Designing a nanobody against a Pseudoalteromonas FHA domain-containing protein

The surface this nanobody covers is a patch of beta strands and neighbouring loops, where hydrophobic side chains lie among polar and charged ones. It belongs to the target, an FHA domain-containing protein from Pseudoalteromonas. Nothing here has been tested at the bench: all structures and effects on binding are computed.

Target sequence: MAHLLLAQTNDHILLKPLHRFGRAQDEVDTQVFGIEISRHHAVIVWTGEQWMLKDISKNGVFVNQVKISPEVDTVLSLGDVITFSDLHPHSFVVSSLAPPKQSG

Starting nanobody: EVQLLESGGGLVQPGGSLRLSCAASGFDFDDFNDSWVRQAPGKGPEWVSGIVGRPGATYYADSVQGRFTISRDNSKNTLYLQMNSLRAEDTAVYYCARRPSRYVINGQVRTSDKSRGQGTLVTVSS

Modelled complex:
Amino acid sequence: MAHLLLAQTNDHILLKPLHRFGRAQDEVDTQVFGIEISRHHAVIVWTGEQWMLKDISKNGVFVNQVKISPEVDTVLSLGDVITFSDLHPHSFVVSSLAPPKQSG
Amino acid sequence: EVQLLESGGGLVQPGGSLRLSCAASGFDFDDFNDSWVRQAPGKGPEWVSGIVGRPGATYYADSVQGRFTISRDNSKNTLYLQMNSLRAEDTAVYYCARRPSRYVINGQVRTSDKSRGQGTLVTVSS
């Protein structure tokens, strides 16, 4: 199964096929705290072939300290480090990219 | 052109230690994001550890946290993975991978870069 490692806490975040990130607790799958975090900040989606990251935020999404374009989905690779703002204290490491598990 | 050569693998008993090396040839070692990835027989690749940015923030998979240490030696242009307290589940081919510290993601630039070596086998067997 695909998952992120939250580097500061060692928590694993198991990725749903459509996984939403943001500040709005009832509207996302993983809540991310911080005043610079949009209510709906980012989405990671399984396309049937690969995991893609989409930036839908006000203040940006960063992969390996580089701001990604909101116009283009970004293919994730093992070891990519995602941060949800340029100064956000938490790092989410792509630690697994296995396809979504079939019903279970 | 950056080339990577992994070495230091071998057969070791559980609880033992190994130090893996990744010799890089190229112009600018300090500007790279480096990682170790392993692949056990019949399994998909598993990320182990990485250094991102400059001077280099280190990250570890929880399965190796506290047992493995990633480091770089700029004078030798070499990435290391010190592996202590080895377990049978650490048996795998270990690869280093390198990407520039800054890279363009815009325009669907695929990160299917080929900046990895042939790997070095680590076998942990009782």

Numbering runs sequentially along each chain and follows no antibody scheme. The binder uses both its framework and its variable loops, the CDRs. From the framework, Trp47 rests on the target's Leu78, Gly79, Val93 and Ser95, and Asp62 hydrogen-bonds to target His12. CDR2 supplies packing through Val52 and Tyr59. In CDR3, Arg99 forms a salt bridge with target Asp80, and Thr111 hydrogen-bonds to target Ser77. Each step makes two replacements in the template, meaning the best design so far.

1. Y59L and N106I alter CDR2 and CDR3. Binder Tyr59 lies against target Ala7, Val81, Ser91 and Val93 and hydrogen-bonds to Ser91, while Asn106 has no stable contact. The pair likely disfavors complex formation by a wide margin, and the template stays. The variant cannot be placed reliably on the target. Leucine may cover this mostly hydrophobic patch less well than a flat ring, though N106I could share the blame.

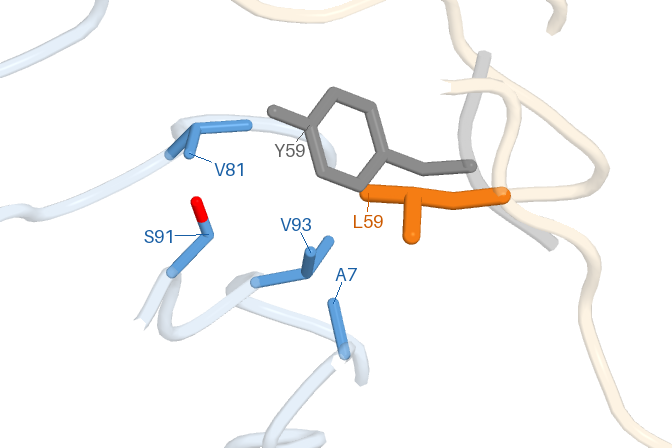
Y59L, with the old side chain in gray, the new one in orange, and target Ala7, Val81, Ser91 and Val93 in blue. Only one of the repeated predictions is pictured each time, with dashes for its possible hydrogen bonds; the text counts only contacts that most of the models share.

2. Y59N puts a small amide on that same patch, and Y103F removes the hydroxyl from a CDR3 tyrosine that grazes target Val66. With both, predicted binding comes out far weaker than for the template. No dependable binding mode emerges. A polar and a hydrophobic substitute have now accompanied large losses, suggesting that the Tyr59 ring matters.

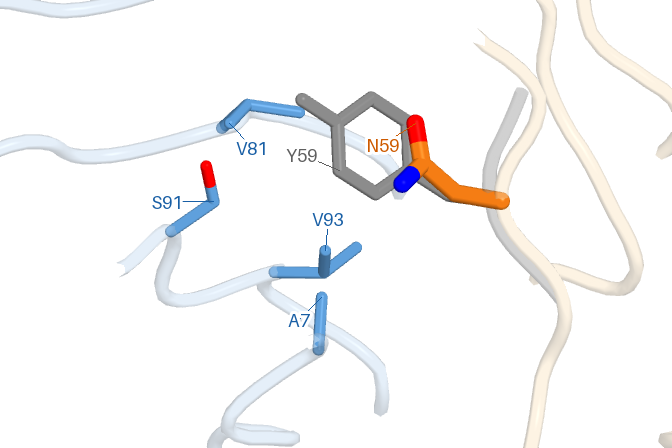
Y59N, overlaid on the earlier pose, with target Ala7, Val81, Ser91 and Val93.

3. G53S adds a side chain to a CDR2 glycine that brushes target Gln65, and I105Y changes a CDR3 residue without a regular partner. Carrying these, the binder is predicted to interact much more weakly than the template does. Its position is uncertain. Glycine may provide clearance or a backbone turn that serine cannot, but the replacements are not tested separately.

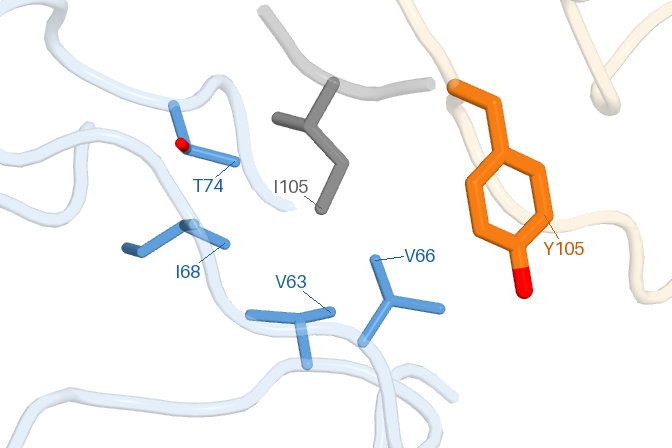
I105Y, overlaid on the earlier pose, with target Val63, Val66, Ile68 and Thr74.

4. F32V shrinks a CDR1 residue with no lasting contact, and T111Y replaces the CDR3 threonine bonded to target Ser77. The substitutions enhance predicted affinity, and both enter the template. Tyr111 gives up the hydrogen bond and leans on target Thr74, while Val32 remains unengaged. Packing a larger side chain against this loop may be worth more than an exposed hydrogen bond, or F32V may help indirectly.

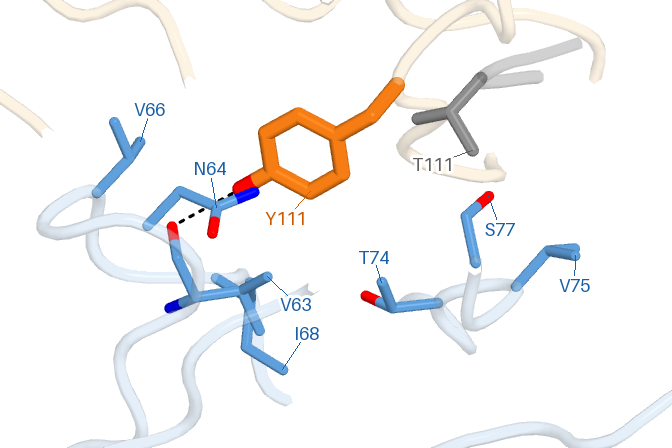
T111Y among target residues including Val63, Val66, Thr74 and Ser77.

5. N33Q lengthens a CDR1 asparagine that hydrogen-bonds to target Asn64 and the backbone of Gly79. V52H replaces a CDR2 valine nestled against target Asn64, Gln65 and Val81. Together they likely disfavor complex formation strongly, and neither is kept. The complex has no trustworthy arrangement. An extra methylene could misalign the amide, and histidine could crowd the valine's site.

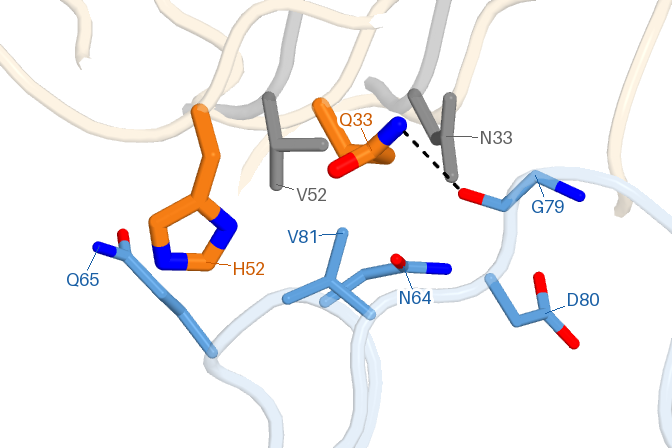
N33Q and V52H with target Asn64, Gln65, Gly79, Asp80 and Val81.

6. V52I adds one carbon to that valine, and R102Y replaces a CDR3 arginine lying against target Val66. With this pair, modelled binding comes out far weaker than for the template. The new contacts cannot be read with confidence. Either crowding at position 52 or the exchange of a flexible, charged arginine for a rigid ring could be responsible.

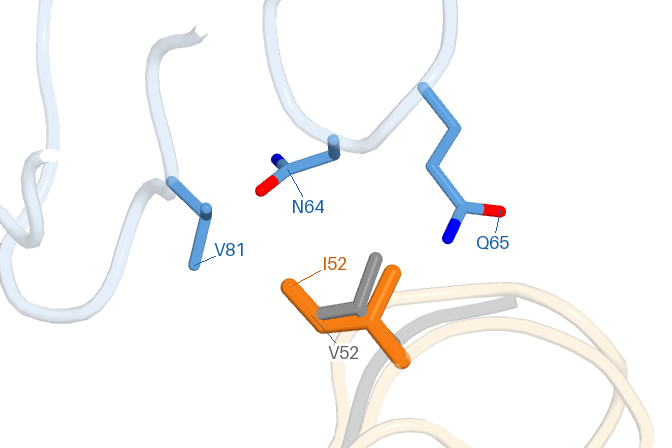
V52I beside target Asn64, Gln65 and Val81.

7. V52I now comes with S35N, at a CDR1 serine that only skims target Gly79. The computed interaction roughly matches that of the template, which is retained. Ile52 keeps the valine's partners, Asn35 settles against Gly79, and binder Tyr111 gains target Val66. However, binder Tyr59 loses target Ser91, and binder Asp62 loses its packing against target Asn10. Gains and losses may cancel, and isoleucine can apparently fit here.

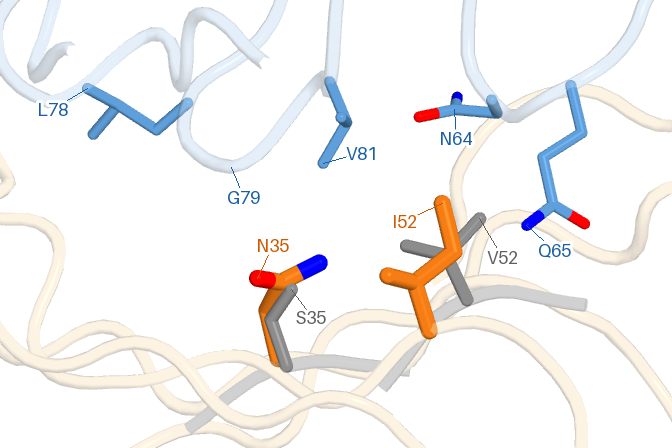
V52I and S35N with target Asn64, Gln65, Leu78, Gly79 and Val81.

8. V104D and K114I change two CDR3 residues, neither in sustained contact with the target. The substitutions are predicted to enhance affinity, and both are carried forward. Asp104 stays unengaged, Ile114 lightly meets target Ser77 and Leu78, and binder Tyr103 closes onto target Val66. Binder Tyr59 loses its hydrogen bond to Ser91, and Asp62 its contact with Asn10. A hydrophobic residue may suit the neighbourhood of Leu78 better than lysine, but these small shifts do not clearly explain the gain.

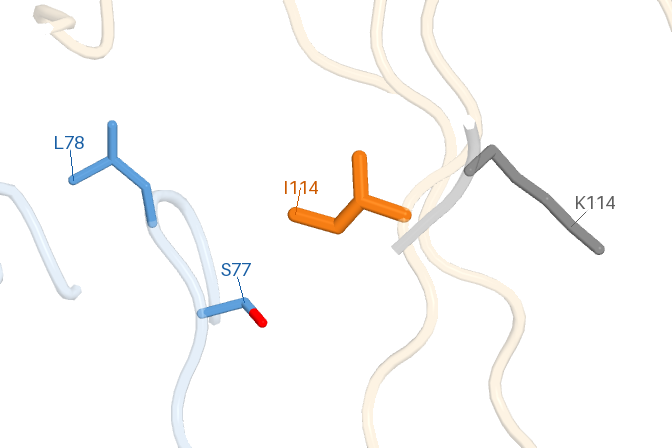
K114I beside target Ser77 and Leu78.

9. Y59A removes the ring covering target Ala7, Val81, Ser91 and Val93, while Q108L replaces a CDR3 glutamine resting on target Ser69. The combination likely disfavors complex formation heavily and is dropped. No convincing placement is found. This third Tyr59 variant fits the idea that the ring's broad packing matters, probably more than its hydrogen bond, which the current template lacks.

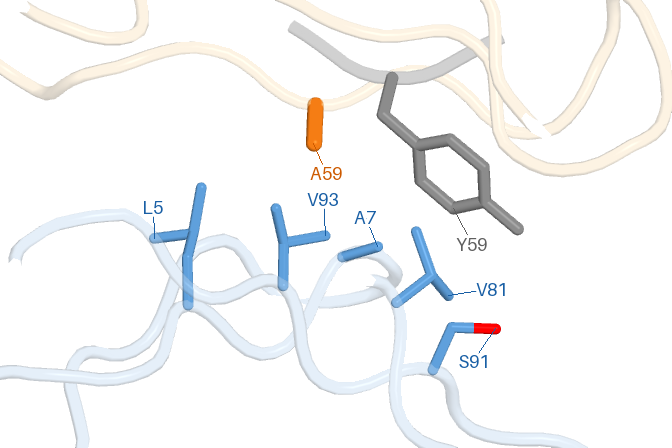
Y59A with target Leu5, Ala7, Val81, Ser91 and Val93.

10. G53Y places a ring where glycine grazes target Gln65, and I114H changes the isoleucine at the edge of target Ser77 and Leu78. With these, predicted binding falls far below the template's. The geometry is unresolved. Tyrosine may overfill the space beside Gln65 or distort CDR2, and histidine may undo any benefit of Ile114.

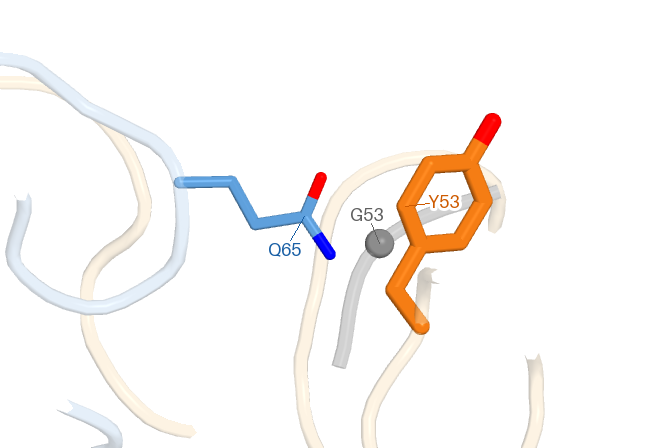
G53Y next to target Gln65.

11. G53R gives the same glycine a long, charged side chain, and S112F enlarges a CDR3 serine with no consistent contact. Carrying both, the binder is expected to hold the target far more weakly than the template does. Again there is no reliable pose. Small, aromatic and charged replacements at position 53 have all accompanied losses, which points toward a constraint on space or backbone shape.

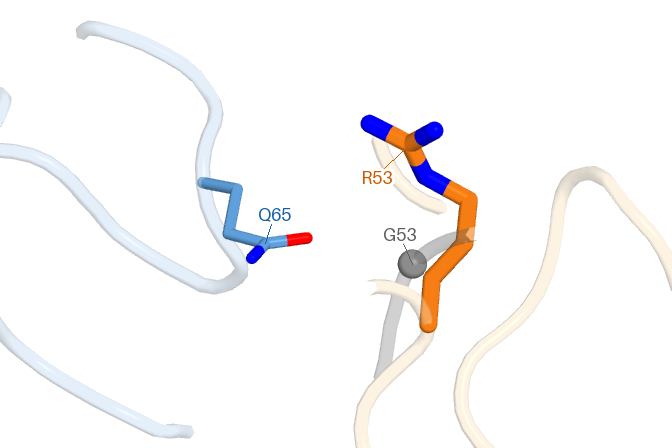
G53R next to target Gln65.

12. V52Q changes the valine now touching target Asn64 and Gln65. R99Y replaces the CDR3 arginine that pairs with target Asp80 and hydrogen-bonds to Ser77 and the backbone of Val75. The substitutions sharply reduce predicted affinity and are discarded. The variant's contacts are uncertain, but tyrosine has neither arginine's charge nor its spread of hydrogen-bond donors. That is a plausible cause, although V52Q may contribute.

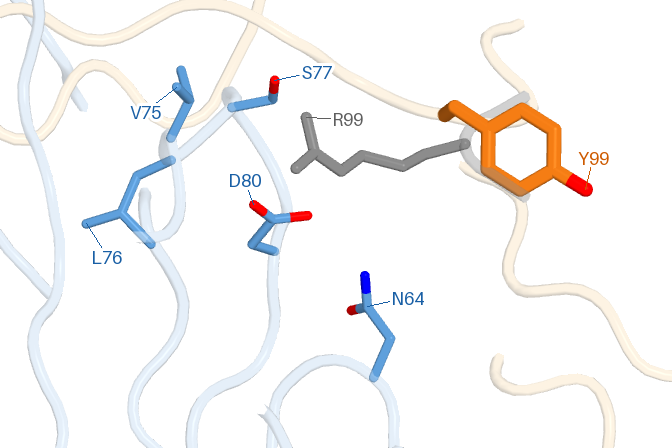
R99Y, overlaid on the earlier pose, with target Asn64, Val75, Leu76, Ser77 and Asp80.

13. V52I enlarges the valine beside target Asn64 and Gln65, and Q108T shortens the glutamine that reaches target Ser69. The pair likely disfavors complex formation, so the template stands. Ile52 adds contact with target Val81, whereas Thr108 finds no stable partner. Since isoleucine is tolerated in step 7, the lost reach to Ser69 seems the likelier explanation.

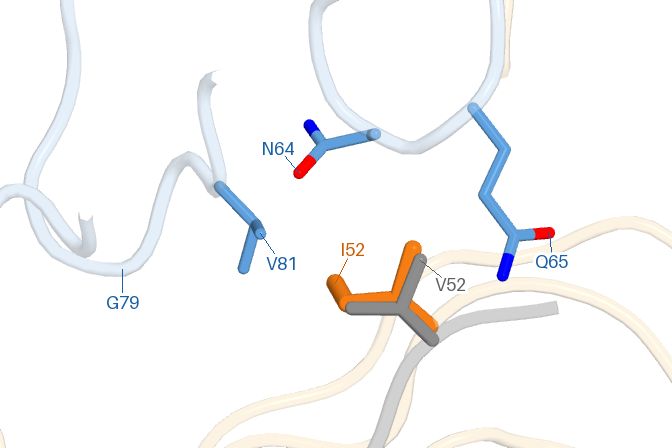
V52I with target Asn64, Gln65, Gly79 and Val81.

14. N33K replaces the asparagine bonded to target Asn64 and Gly79, and Q108T again alters the neighbour of target Ser69. With both, computed binding comes out far weaker than for the template. Lys33 still touches Asn64 and Gly79, but trades its hydrogen bonds for one to the target's Leu78 backbone and a salt bridge with Asp80. Thr108 grazes target Asp73 and Val75, and binder Tyr59 regains its bond to Ser91. A new salt bridge need not help: this one may fail to repay the lost amide bonds, especially as binder Arg99 already engages Asp80.

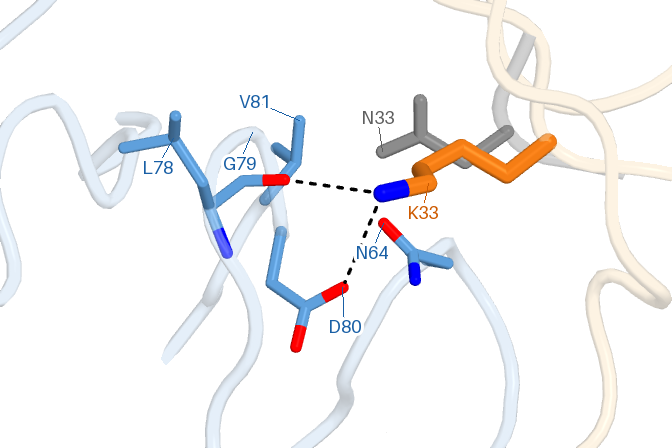
N33K with target Asn64, Leu78, Gly79, Asp80 and Val81.

15. N33A removes the amide serving target Asn64 and Gly79, and S112M lengthens the unengaged CDR3 serine. Carrying these, the binder forms a much weaker predicted interaction than the template. It has no well-defined docking position. Longer, charged and shorter replacements have now all accompanied losses, suggesting that asparagine's particular geometry suits this site.

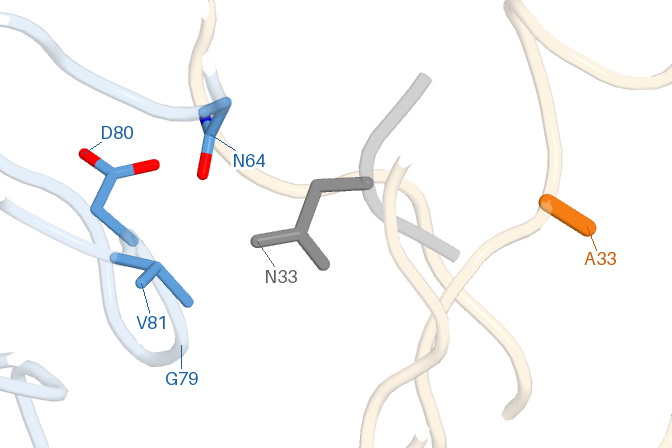
N33A, overlaid on the earlier pose, with target Asn64, Gly79, Asp80 and Val81.

16. D34M changes a CDR1 aspartate with no persistent target contact, alongside Q108T at the Ser69 contact. The substitutions greatly reduce modelled affinity and are not kept. The pose is too uncertain to explain why. Asp34 might help shape the loop that presents Asn33, so its removal could add to any cost of Q108T.

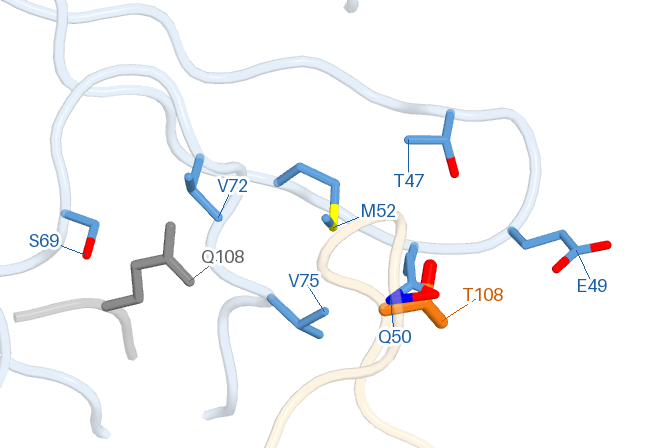
Q108T, overlaid on the earlier pose, with target residues including Ser69, Val72 and Val75.

17. G53V puts a branched side chain at the glycine near target Gln65, and Q108T once more shortens the glutamine on Ser69. They likely disfavor complex formation severely, leaving the template unchanged. No credible arrangement appears. Valine restricts the backbone, consistent with a need for glycine, although Q108T is also suspect.

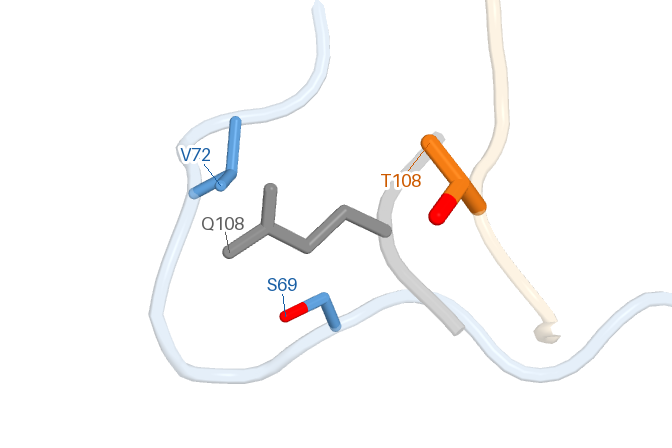
Q108T with target Ser69 and Val72.

18. D31P replaces a CDR1 aspartate, and Y111L replaces the CDR3 tyrosine introduced in step 4. In the current template, neither holds a stable target contact. With this pair, predicted binding comes out far stronger, and both are adopted. Leu111 sits against target Val63, while Pro31 has no regular partner. Binder Trp47 gains target Leu5 and Tyr59 recovers its bond to Ser91, though Tyr103 leaves Val66. Leucine may fit the hydrophobic Val63 better, and proline may stiffen CDR1 usefully, but their shares cannot be separated.

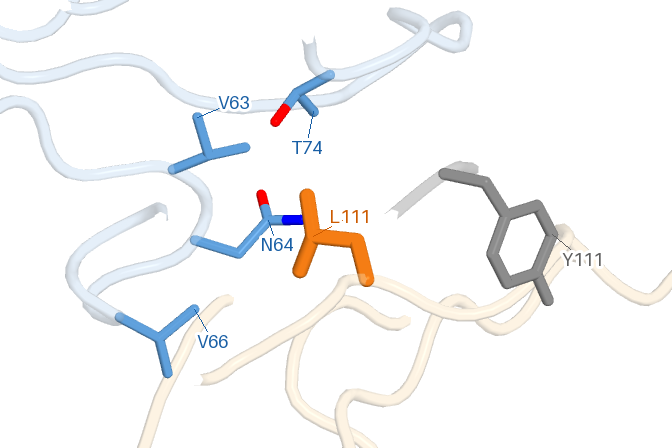
Y111L, with the earlier binder overlaid on the variant's pose, beside target Val63, Asn64, Val66 and Thr74.

The best design overall is the one from step 18, predicted to bind far better than the starting nanobody and with a confidently modelled interface. It differs from the start by D31P, F32V, V104D, T111L and K114I.

Final nanobody: EVQLLESGGGLVQPGGSLRLSCAASGFDFDPVNDSWVRQAPGKGPEWVSGIVGRPGATYYADSVQGRFTISRDNSKNTLYLQMNSLRAEDTAVYYCARRPSRYDINGQVRLSDISRGQGTLVTVSS

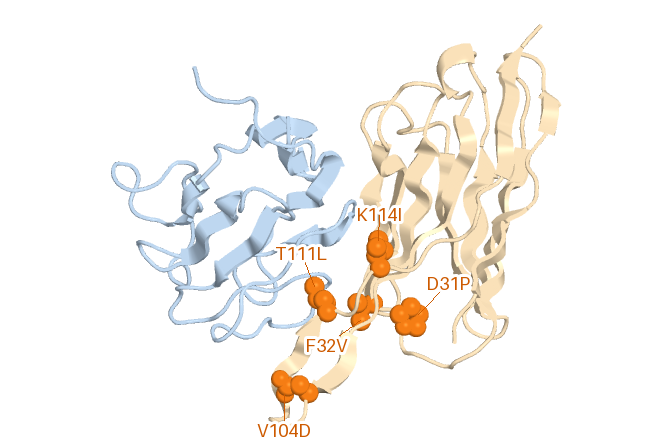
The final complex, with the target in pale blue, the binder in pale orange and the side chains that differ from the start as orange spheres.

The predictions favor a binder that covers this target's hydrophobic strand surface with aromatic side chains. Binder Trp47 spans target Leu5, Leu78, Gly79, Val93 and Ser95, and binder Tyr59 covers Ala7, Val81, Ser91 and Val93. Next to them, a compact hydrophobic residue at position 52 meets target Asn64, Gln65 and Val81.

For the polar sites, they favor side chains of matching length and chemistry: binder Asn33 for target Asn64 and the Gly79 backbone, Arg99 for Asp80, Ser77 and the Val75 backbone, and Gln108 for Ser69. Along the target's loops, the favored design places aliphatic residues, with binder Leu111 on Val63, Val109 on Val66, Ile114 on Ser77 and Val32 on Asn64.

Because every replacement comes paired with another, these preferences remain inferences. Within that limit, the predictions favor refining the margins of the interface, and they argue against removing the binder's Tyr59 ring, adding a side chain at Gly53, putting a polar residue at position 52, shortening Gln108, or exchanging Asn33 or Arg99.